# A nanobody interface on a MalK-like OB fold

The target is a MalK-like OB fold domain-containing protein from Atribacteria, possibly just one domain of it. The site combines strand residues with neighbouring loops, offering hydrophobic patches, acidic side chains and exposed backbone.

Target sequence: MNFIEGVLWDTSQGKLQVGHLQLEFNTSKNGGKDHKEVILGIRPENIEVSVSPKQGFFEAQSDFIEPIGNRIIIHLVAMKLKMKAKIEKIKEINKGSKVWVKFPSDRILLFDPKNGDKIFP

Starting nanobody (VHH), numbered sequentially rather than by an antibody scheme: QVQLQESGGGLVEAGGSLRLSCLGSGLILSFNRMGWFRQAPGKEREFVASINRGGDFTNYADSVKGRFTISRDNAKNTVYLQMSSLKPEDTAVYYCAGIRLPRSYVWGQGTQVTVSS

Here is the predicted structure of the unmutated complex.
């Protein structure tokens, strides 16, 4: 599980701010505060990776790659944030490759940075 | 298994300062966050402060903001709570906590802080 600190959840607009990026995060929660500090959790196997720019993806760089049979673990860096993605092997992704990454909104977990309680889903 | 041991509690006059320490018997880097909680007699245990592994994200209860500072020294496997401008309402048993996401805690034994008016 990847954990990203310092994330701001705009519950009124259903968006997450991760560094300078705004991510769409559909929620039906009404009457929430405009901003709430959260920890973002996402499993490595749920991160989407593309070798080319796509709408809804953000830029990252491959730091190094761990082969695990027919899959790979990509160690990614974006905005000084380190994370791992677990994907099927892609020929175009090597150490230092520029890649594009998406956190699917239905795969995001949110945690309370005060006490560690899971607050979403 | 990590065990946590608090120290530095005691009796202090209002307006005074104390520094609490929390030493781990195993690597406290194994926790997603470290925290301080407190429990006054007849009350529920409440959050005081938390800090992430790198020490670059901290969180405080509103009642202690500007007066308390959480910090950590990973080389010494220790977490600190610097308490300043202490008030009688800060009187409680203070607990160090190792926090594993989600909702898993390892607690210290607690150290008593008493603030006299």
């Amino acid at each position: 599980m990847n954990f990203i600190e310092g994330v701001l959840w705009d519950t009124s607009q259903g968006k997450l701010q991760v560094g300078h990026l705004q991510l769409e995060f559909n929620t039906s929660k009404n009457g929430g505060k405009d901003h709430k500090e959260v920890i973002l959790g996402i499993r490595p196997e749920n991160i989407e990776v593309s070798v080319s720019p796509k709408q809804g993806f953000f830029e990252a760089q491959s730091d190094f790659i761990e082969p695990i049979g027919n899959r790979i673990i990509i160690h990614l860096v974006a905005m000084k944030l380190k994370m791992k993605a677990k994907i099927e092997k892609i020929k175009e992704i090597n150490k230092g490759s520029k890649v594009w990454v998406k956190f699917p909104s239905d795969r995001i977990l949110l945690f309370d940075p005060k006490n560690g309680d899971k607050i979403f889903p | 298994q990590v065990q946590l041991q608090e120290s530095g509690g005691g009796l202090v006059e209002a307006g005074g300062s104390l520094r609490l320490s929390c030493l781990g018997s195993g690597l406290i880097l194994s926790f997603n966050r470290m925290g301080w909680f407190r429990q006054a007699p007849g009350k529920e245990r409440e959050f005081v402060a938390s800090i992430n592994r790198g020490g670059d994200f901290t969180n405080y209860a509103d009642s202690v903001k500007g007066r308390f500072t959480i910090s950590r020294d990973n080389a010494k496997n220790t977490v600190y709570l610097q308490m300043s401008s202490l008030k009688p309402e800060d009187t409680a048993v203070y607990y160090c906590a190792g926090i594993r996401l989600p909702r898993s805690y390892v607690w210290g034994q607690g150290t008593q802080v008493t603030v006299s008016s």

All structures and binding outcomes here are computational estimates, and none has been measured. Each mutant is built from and compared with the current lead, initially the starting nanobody.

## The CDRs around F3, E5 and P113

The first mutant changes F to Y at position 57, which rests on target E5 and G6, and L to F at position 101, which contacts target F3, I39, F111 and G116. Computed binding goes down sharply. No reliable pose emerges, so neither substitution can be singled out.

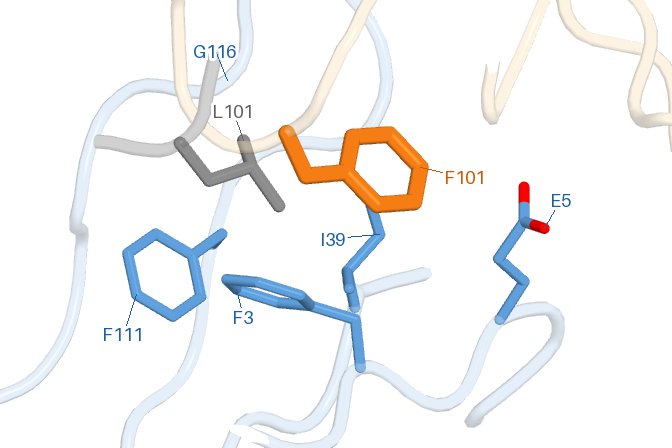
L to F at position 101 near target F3, I39 and F111, with the old side chain gray, the new one orange and target residues blue. Here and below, any dashes link polar atoms that lie close in one sampled model; only those that persist from model to model count as bonds in the text.

Next come N to H at position 52, against target E5, and I to V at position 99, against target N115. This mutant is far inferior by the score. Its placement is uncertain, leaving the loss unexplained.

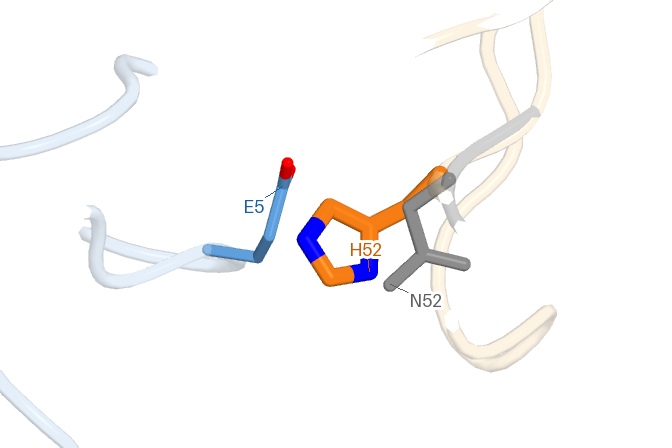
N to H at position 52 beside target E5, overlaid on the earlier pose.

Binder R33 forms a salt bridge with target E5 and hydrogen-bonds to the P113 backbone, while binder R103 pairs with target D117 and bonds backbone to backbone with G116. A mutant combines R to K at position 33, R to Y at position 103 and F to L at position 57, over target E5 and G6. Together they are predicted to diminish binding greatly. The model finds no convincing arrangement, and lost charge pairing is one possible cause.

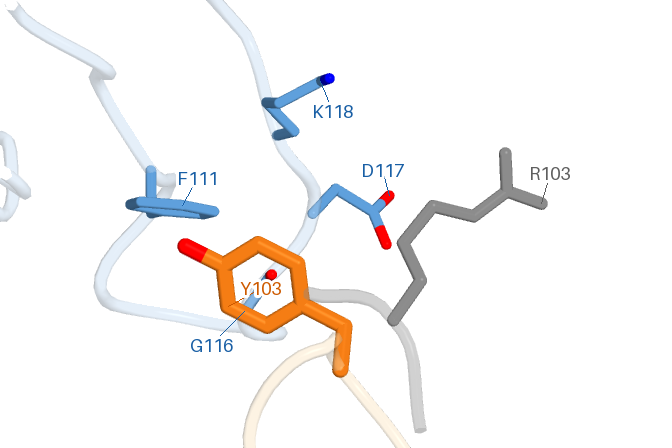
R to Y at position 103 near target G116 and D117, overlaid on the earlier pose.

S to L at position 50 alters a hydrogen-bond partner of the target's P113 backbone, and P to E at position 102 alters a contact with target F111. Computed binding falls steeply, with no dependable pose. Leucine lacks the hydroxyl, and glutamate may suit an aromatic neighbour poorly.

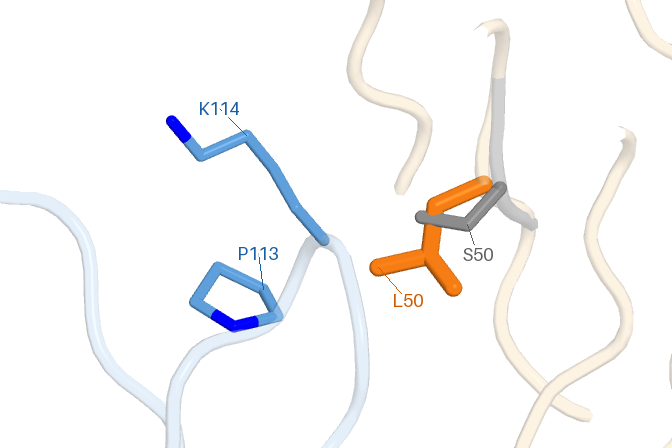
S to L at position 50 near target P113 and K114, overlaid on the earlier pose.

Another mutant pairs N to R at position 32, against target F3, with F to V at position 57, against target E5 and G6. It is much inferior by the score. Its contacts cannot be trusted, though valine would probably cover less surface than phenylalanine.

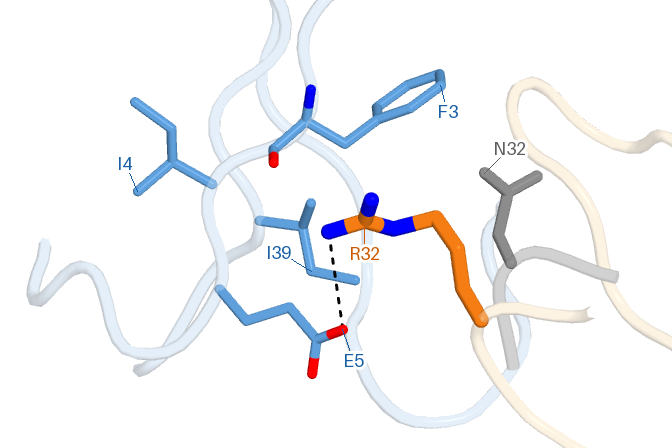
N to R at position 32 near target F3, E5 and I39.

## Contacts along P113 to D117

Three substitutions follow: S to V at position 50, bonded to the target's P113 backbone; I to Y at position 99, against target N115; and Y to H at position 105, hydrogen-bonded to the target's N115 backbone and D117. Computed binding drops heavily, and no credible complex shows why.

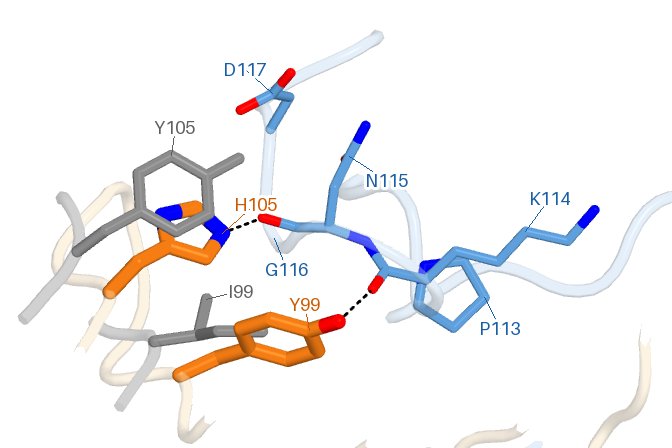
I to Y at position 99 and Y to H at position 105 along target P113 to D117.

The next mutant has R to K at position 33, the partner of target E5; N to E at position 59, which hydrogen-bonds to target E37; and L to Y at position 101, on the target's F3 patch. The set is predicted to diminish binding severely. The pose is unresolved, but a glutamate facing E37 could be repelled.

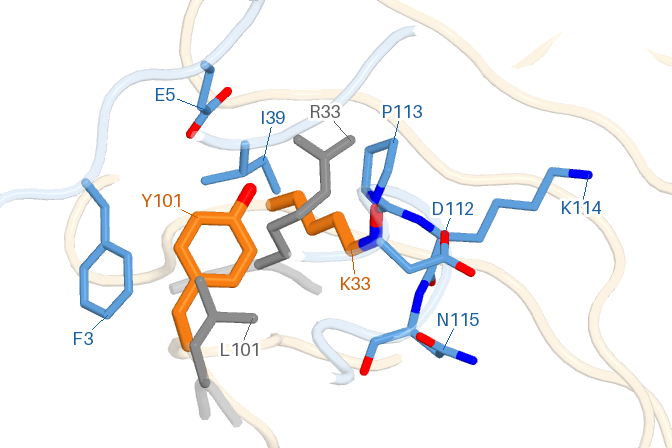
L to Y at position 101 and R to K at position 33 near target F3, E5, I39 and P113.

I to Y at position 99 and Y to H at position 105, both at contacts with target N115, now appear with S50 intact. The pair is predicted to boost binding, and this mutant becomes the current lead. Binder Y99 hydrogen-bonds to the target's K114 backbone and lies across K114, N115 and G116. Binder H105 keeps the N115 backbone bond but not the D117 bond. Tyrosine's reach and hydroxyl plausibly suit this exposed loop. The earlier triple mutant differs only by V50, implicating that substitution in its large predicted loss.

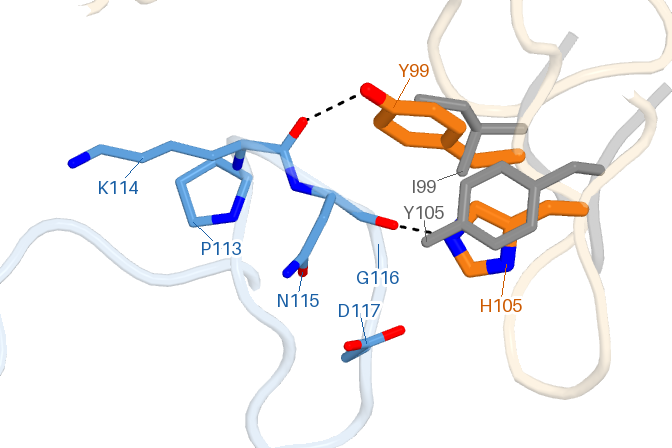
I to Y at position 99 and Y to H at position 105 beside target K114, N115 and D117.

Y to I at position 99, on the target's K114 loop, is combined with L to F at position 101, on the F3 patch, and P to V at position 102, on F111. Computed binding goes down. Binder F101 and V102 keep their predecessors' partners, whereas I99 only grazes the loop, so the missing tyrosine is the likeliest cause.

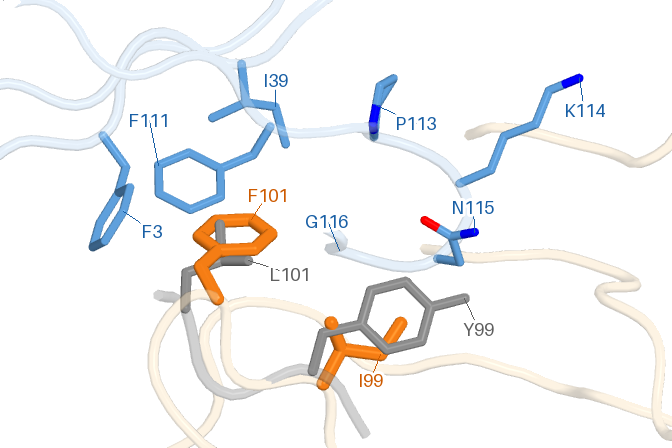
L to F at position 101 and Y to I at position 99 near target F3, F111 and K114.

L to T at position 29 and R to S at position 53 affect residues without lasting target contacts. They accompany H to K at position 105, which bonds to the target's N115 backbone. The mutant is superior by the score and takes over as the current lead. Binder K105 keeps that bond and also packs against N115, while L101 loses touch with target F111. T29 and S53 still make no steady contact. Lysine's flexible chain may fit the loop better, but its contribution is not isolated.

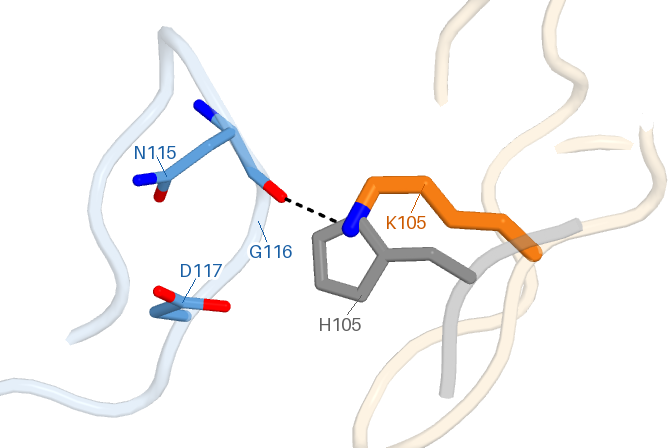
H to K at position 105 near target N115, G116 and D117.

A further mutant carries G to S at position 54, which has no steady target contact; Y to I at position 99, on the K114 loop; and L to I at position 101, on target F3, I39 and G116. It is predicted to diminish binding. Binder I99 retains only N115, I101 trades I39 for F111, and S54 gains nothing. Binder S50 also loses the lead's bond to the K114 backbone. A looser hold on that loop seems to outweigh a new salt bridge from K105 to target D117.

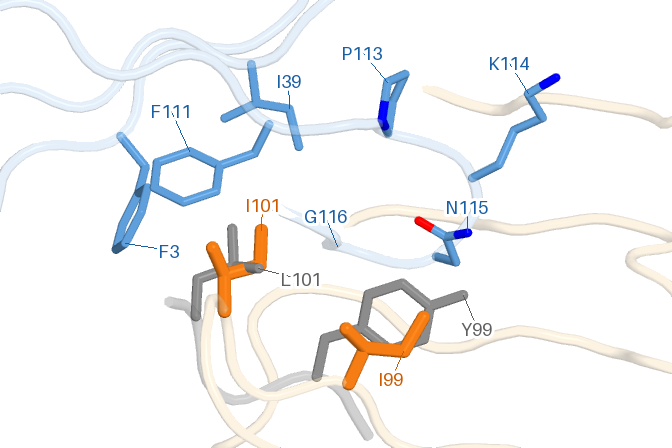
L to I at position 101 and Y to I at position 99 near target F3, I39, F111 and N115.

Y to I at position 99 and K to Y at position 105 restore the starting residues at these contacts with target N115. Computed binding goes far down. Binder Y105 keeps the backbone bond and L101 regains target F111, but I99 hardly reaches the loop and framework F37 loses N115. This suggests that Y99 and K105 matter as a pair, whatever T29 and S53 contribute.

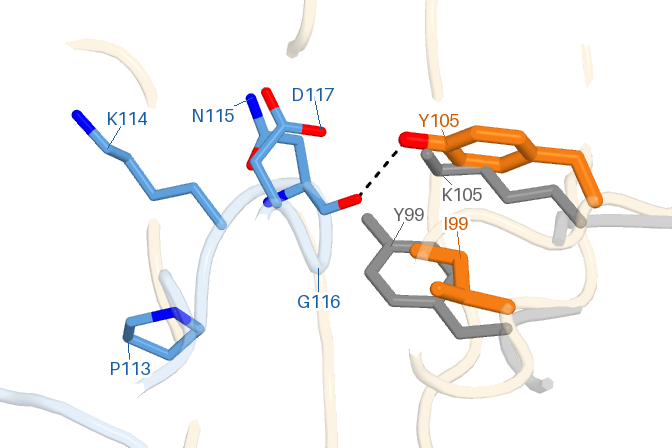
Y to I at position 99 and K to Y at position 105 along target P113 to D117.

Next are R to K at position 33, on target E5 and P113; Y to L at position 99, on the K114 loop; and P to Y at position 102, on F111. The result is far inferior by the score. Binder K33 keeps the salt bridge but loses P113, L99 contacts only N115, and Y102 adds target K118. Binder N52 leaves E5, and N59 bonds to the P113 backbone instead of E37. Gains by L101 on F111 and K105 on D117 apparently cannot offset these losses.

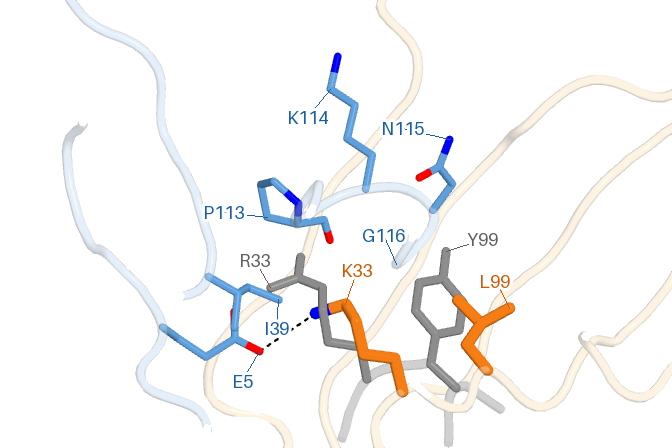
R to K at position 33 and Y to L at position 99 near target E5, P113 and N115.

## CDR2 and its neighbours

R to I at position 33 and S to I at position 50 both replace partners of the target's P113 backbone, with R33 also pairing with E5 and S50 bonding to K114. A large fall in computed binding follows, without a trustworthy pose. Isoleucine's side chain can supply none of these polar interactions.

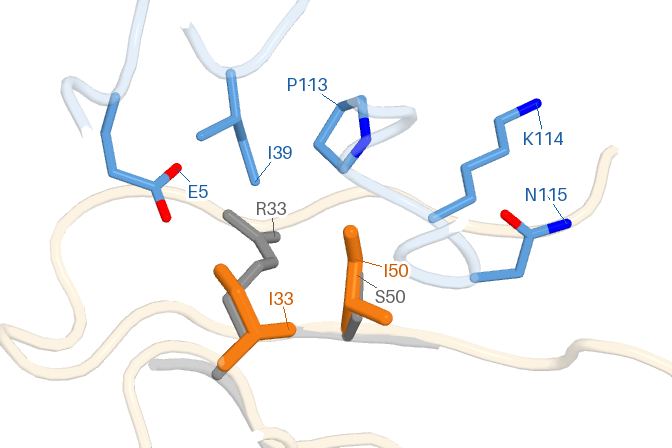
R to I at position 33 and S to I at position 50 near target E5 and P113, overlaid on the earlier pose.

Another mutant joins N to Y at position 52, on target E5; Y to E at position 99, on the K114 loop; and P to F at position 102, on F111. It is predicted to diminish binding strongly. No clear docking results, though crowding near E5 or loss of the Y99 ring could contribute.

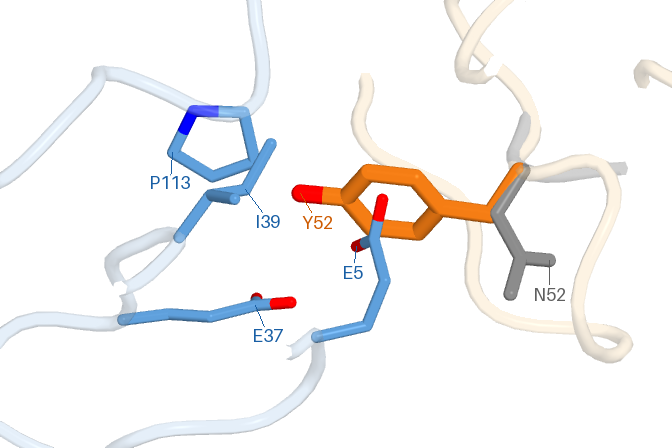
N to Y at position 52 near target E5 and E37, overlaid on the earlier pose.

S to T at position 50, bonded to the target's P113 and K114 backbone, comes with L to G at position 101, on target F3, I39 and G116. Computed binding plunges and the pose is uncertain. Glycine would leave the hydrophobic patch uncovered, and threonine may crowd the loop despite keeping a hydroxyl.

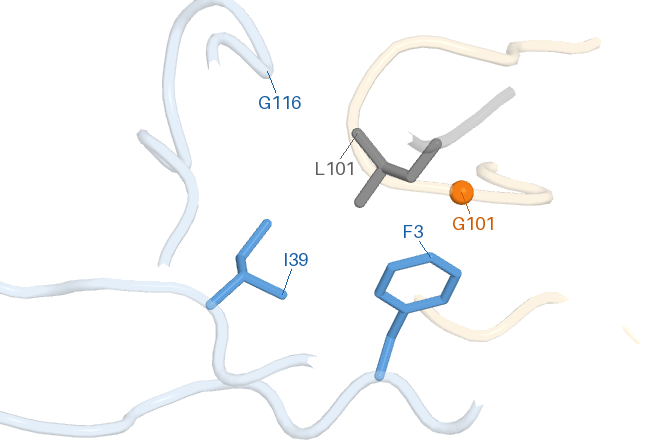
L to G at position 101 near target F3, I39 and G116.

F to Y at position 57, on target E5 and G6, is tested with N to F at position 59, bonded to E37, and K to L at position 105, bonded to the N115 backbone. This mutant is greatly inferior by the score and cannot be placed reliably. Losing polar side chains at 59 and 105 may be responsible.

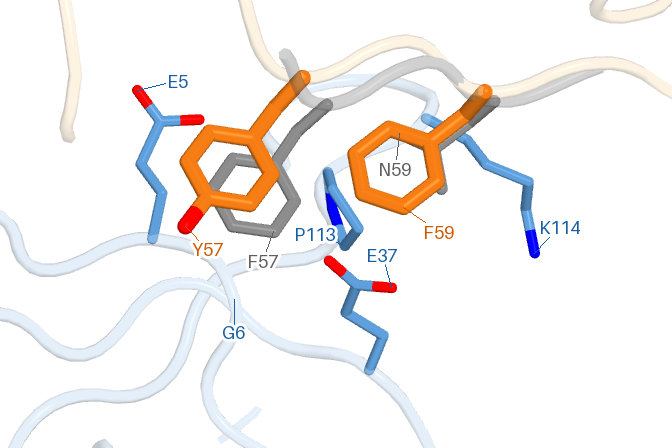
F to Y at position 57 and N to F at position 59 near target E5, G6, E37 and P113.

## What the predictions favor

The best design carries L to T at position 29, R to S at position 53, I to Y at position 99 and Y to K at position 105. It is far superior to the start by the score, and its modelled interface is moderately confident.

Final nanobody: QVQLQESGGGLVEAGGSLRLSCLGSGLITSFNRMGWFRQAPGKEREFVASINSGGDFTNYADSVKGRFTISRDNAKNTVYLQMSSLKPEDTAVYYCAGYRLPRSKVWGQGTQVTVSS

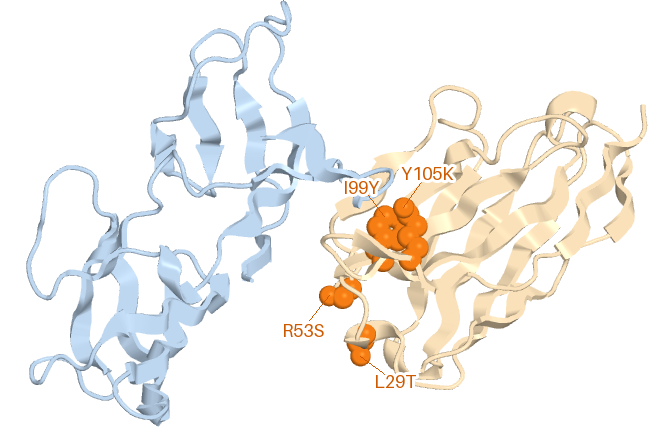
The final complex, with the target pale blue, the binder pale orange and side chains differing from the start as orange spheres.

The predictions favor a binder that grips the backbone of the target's P113 to G116 loop, using a small hydroxyl side chain at binder position 50, tyrosine at 99 and lysine at 105, with framework F37 and F47 alongside. Binder R33 supplies a positive charge for target E5, flanked by N52 and F57, while N59 offers a neutral hydrogen-bond partner to E37. Binder L101 and P102 cover the hydrophobic F3, I39 and F111 surface, with N32 also against F3.

They disfavor larger or nonpolar residues at 50, aliphatic or acidic replacements for Y99, loss of R33, an acid facing E37 and glycine at 101. Only valine at 50 is isolated by a matched comparison, so the other cautions are inferences from combined substitutions.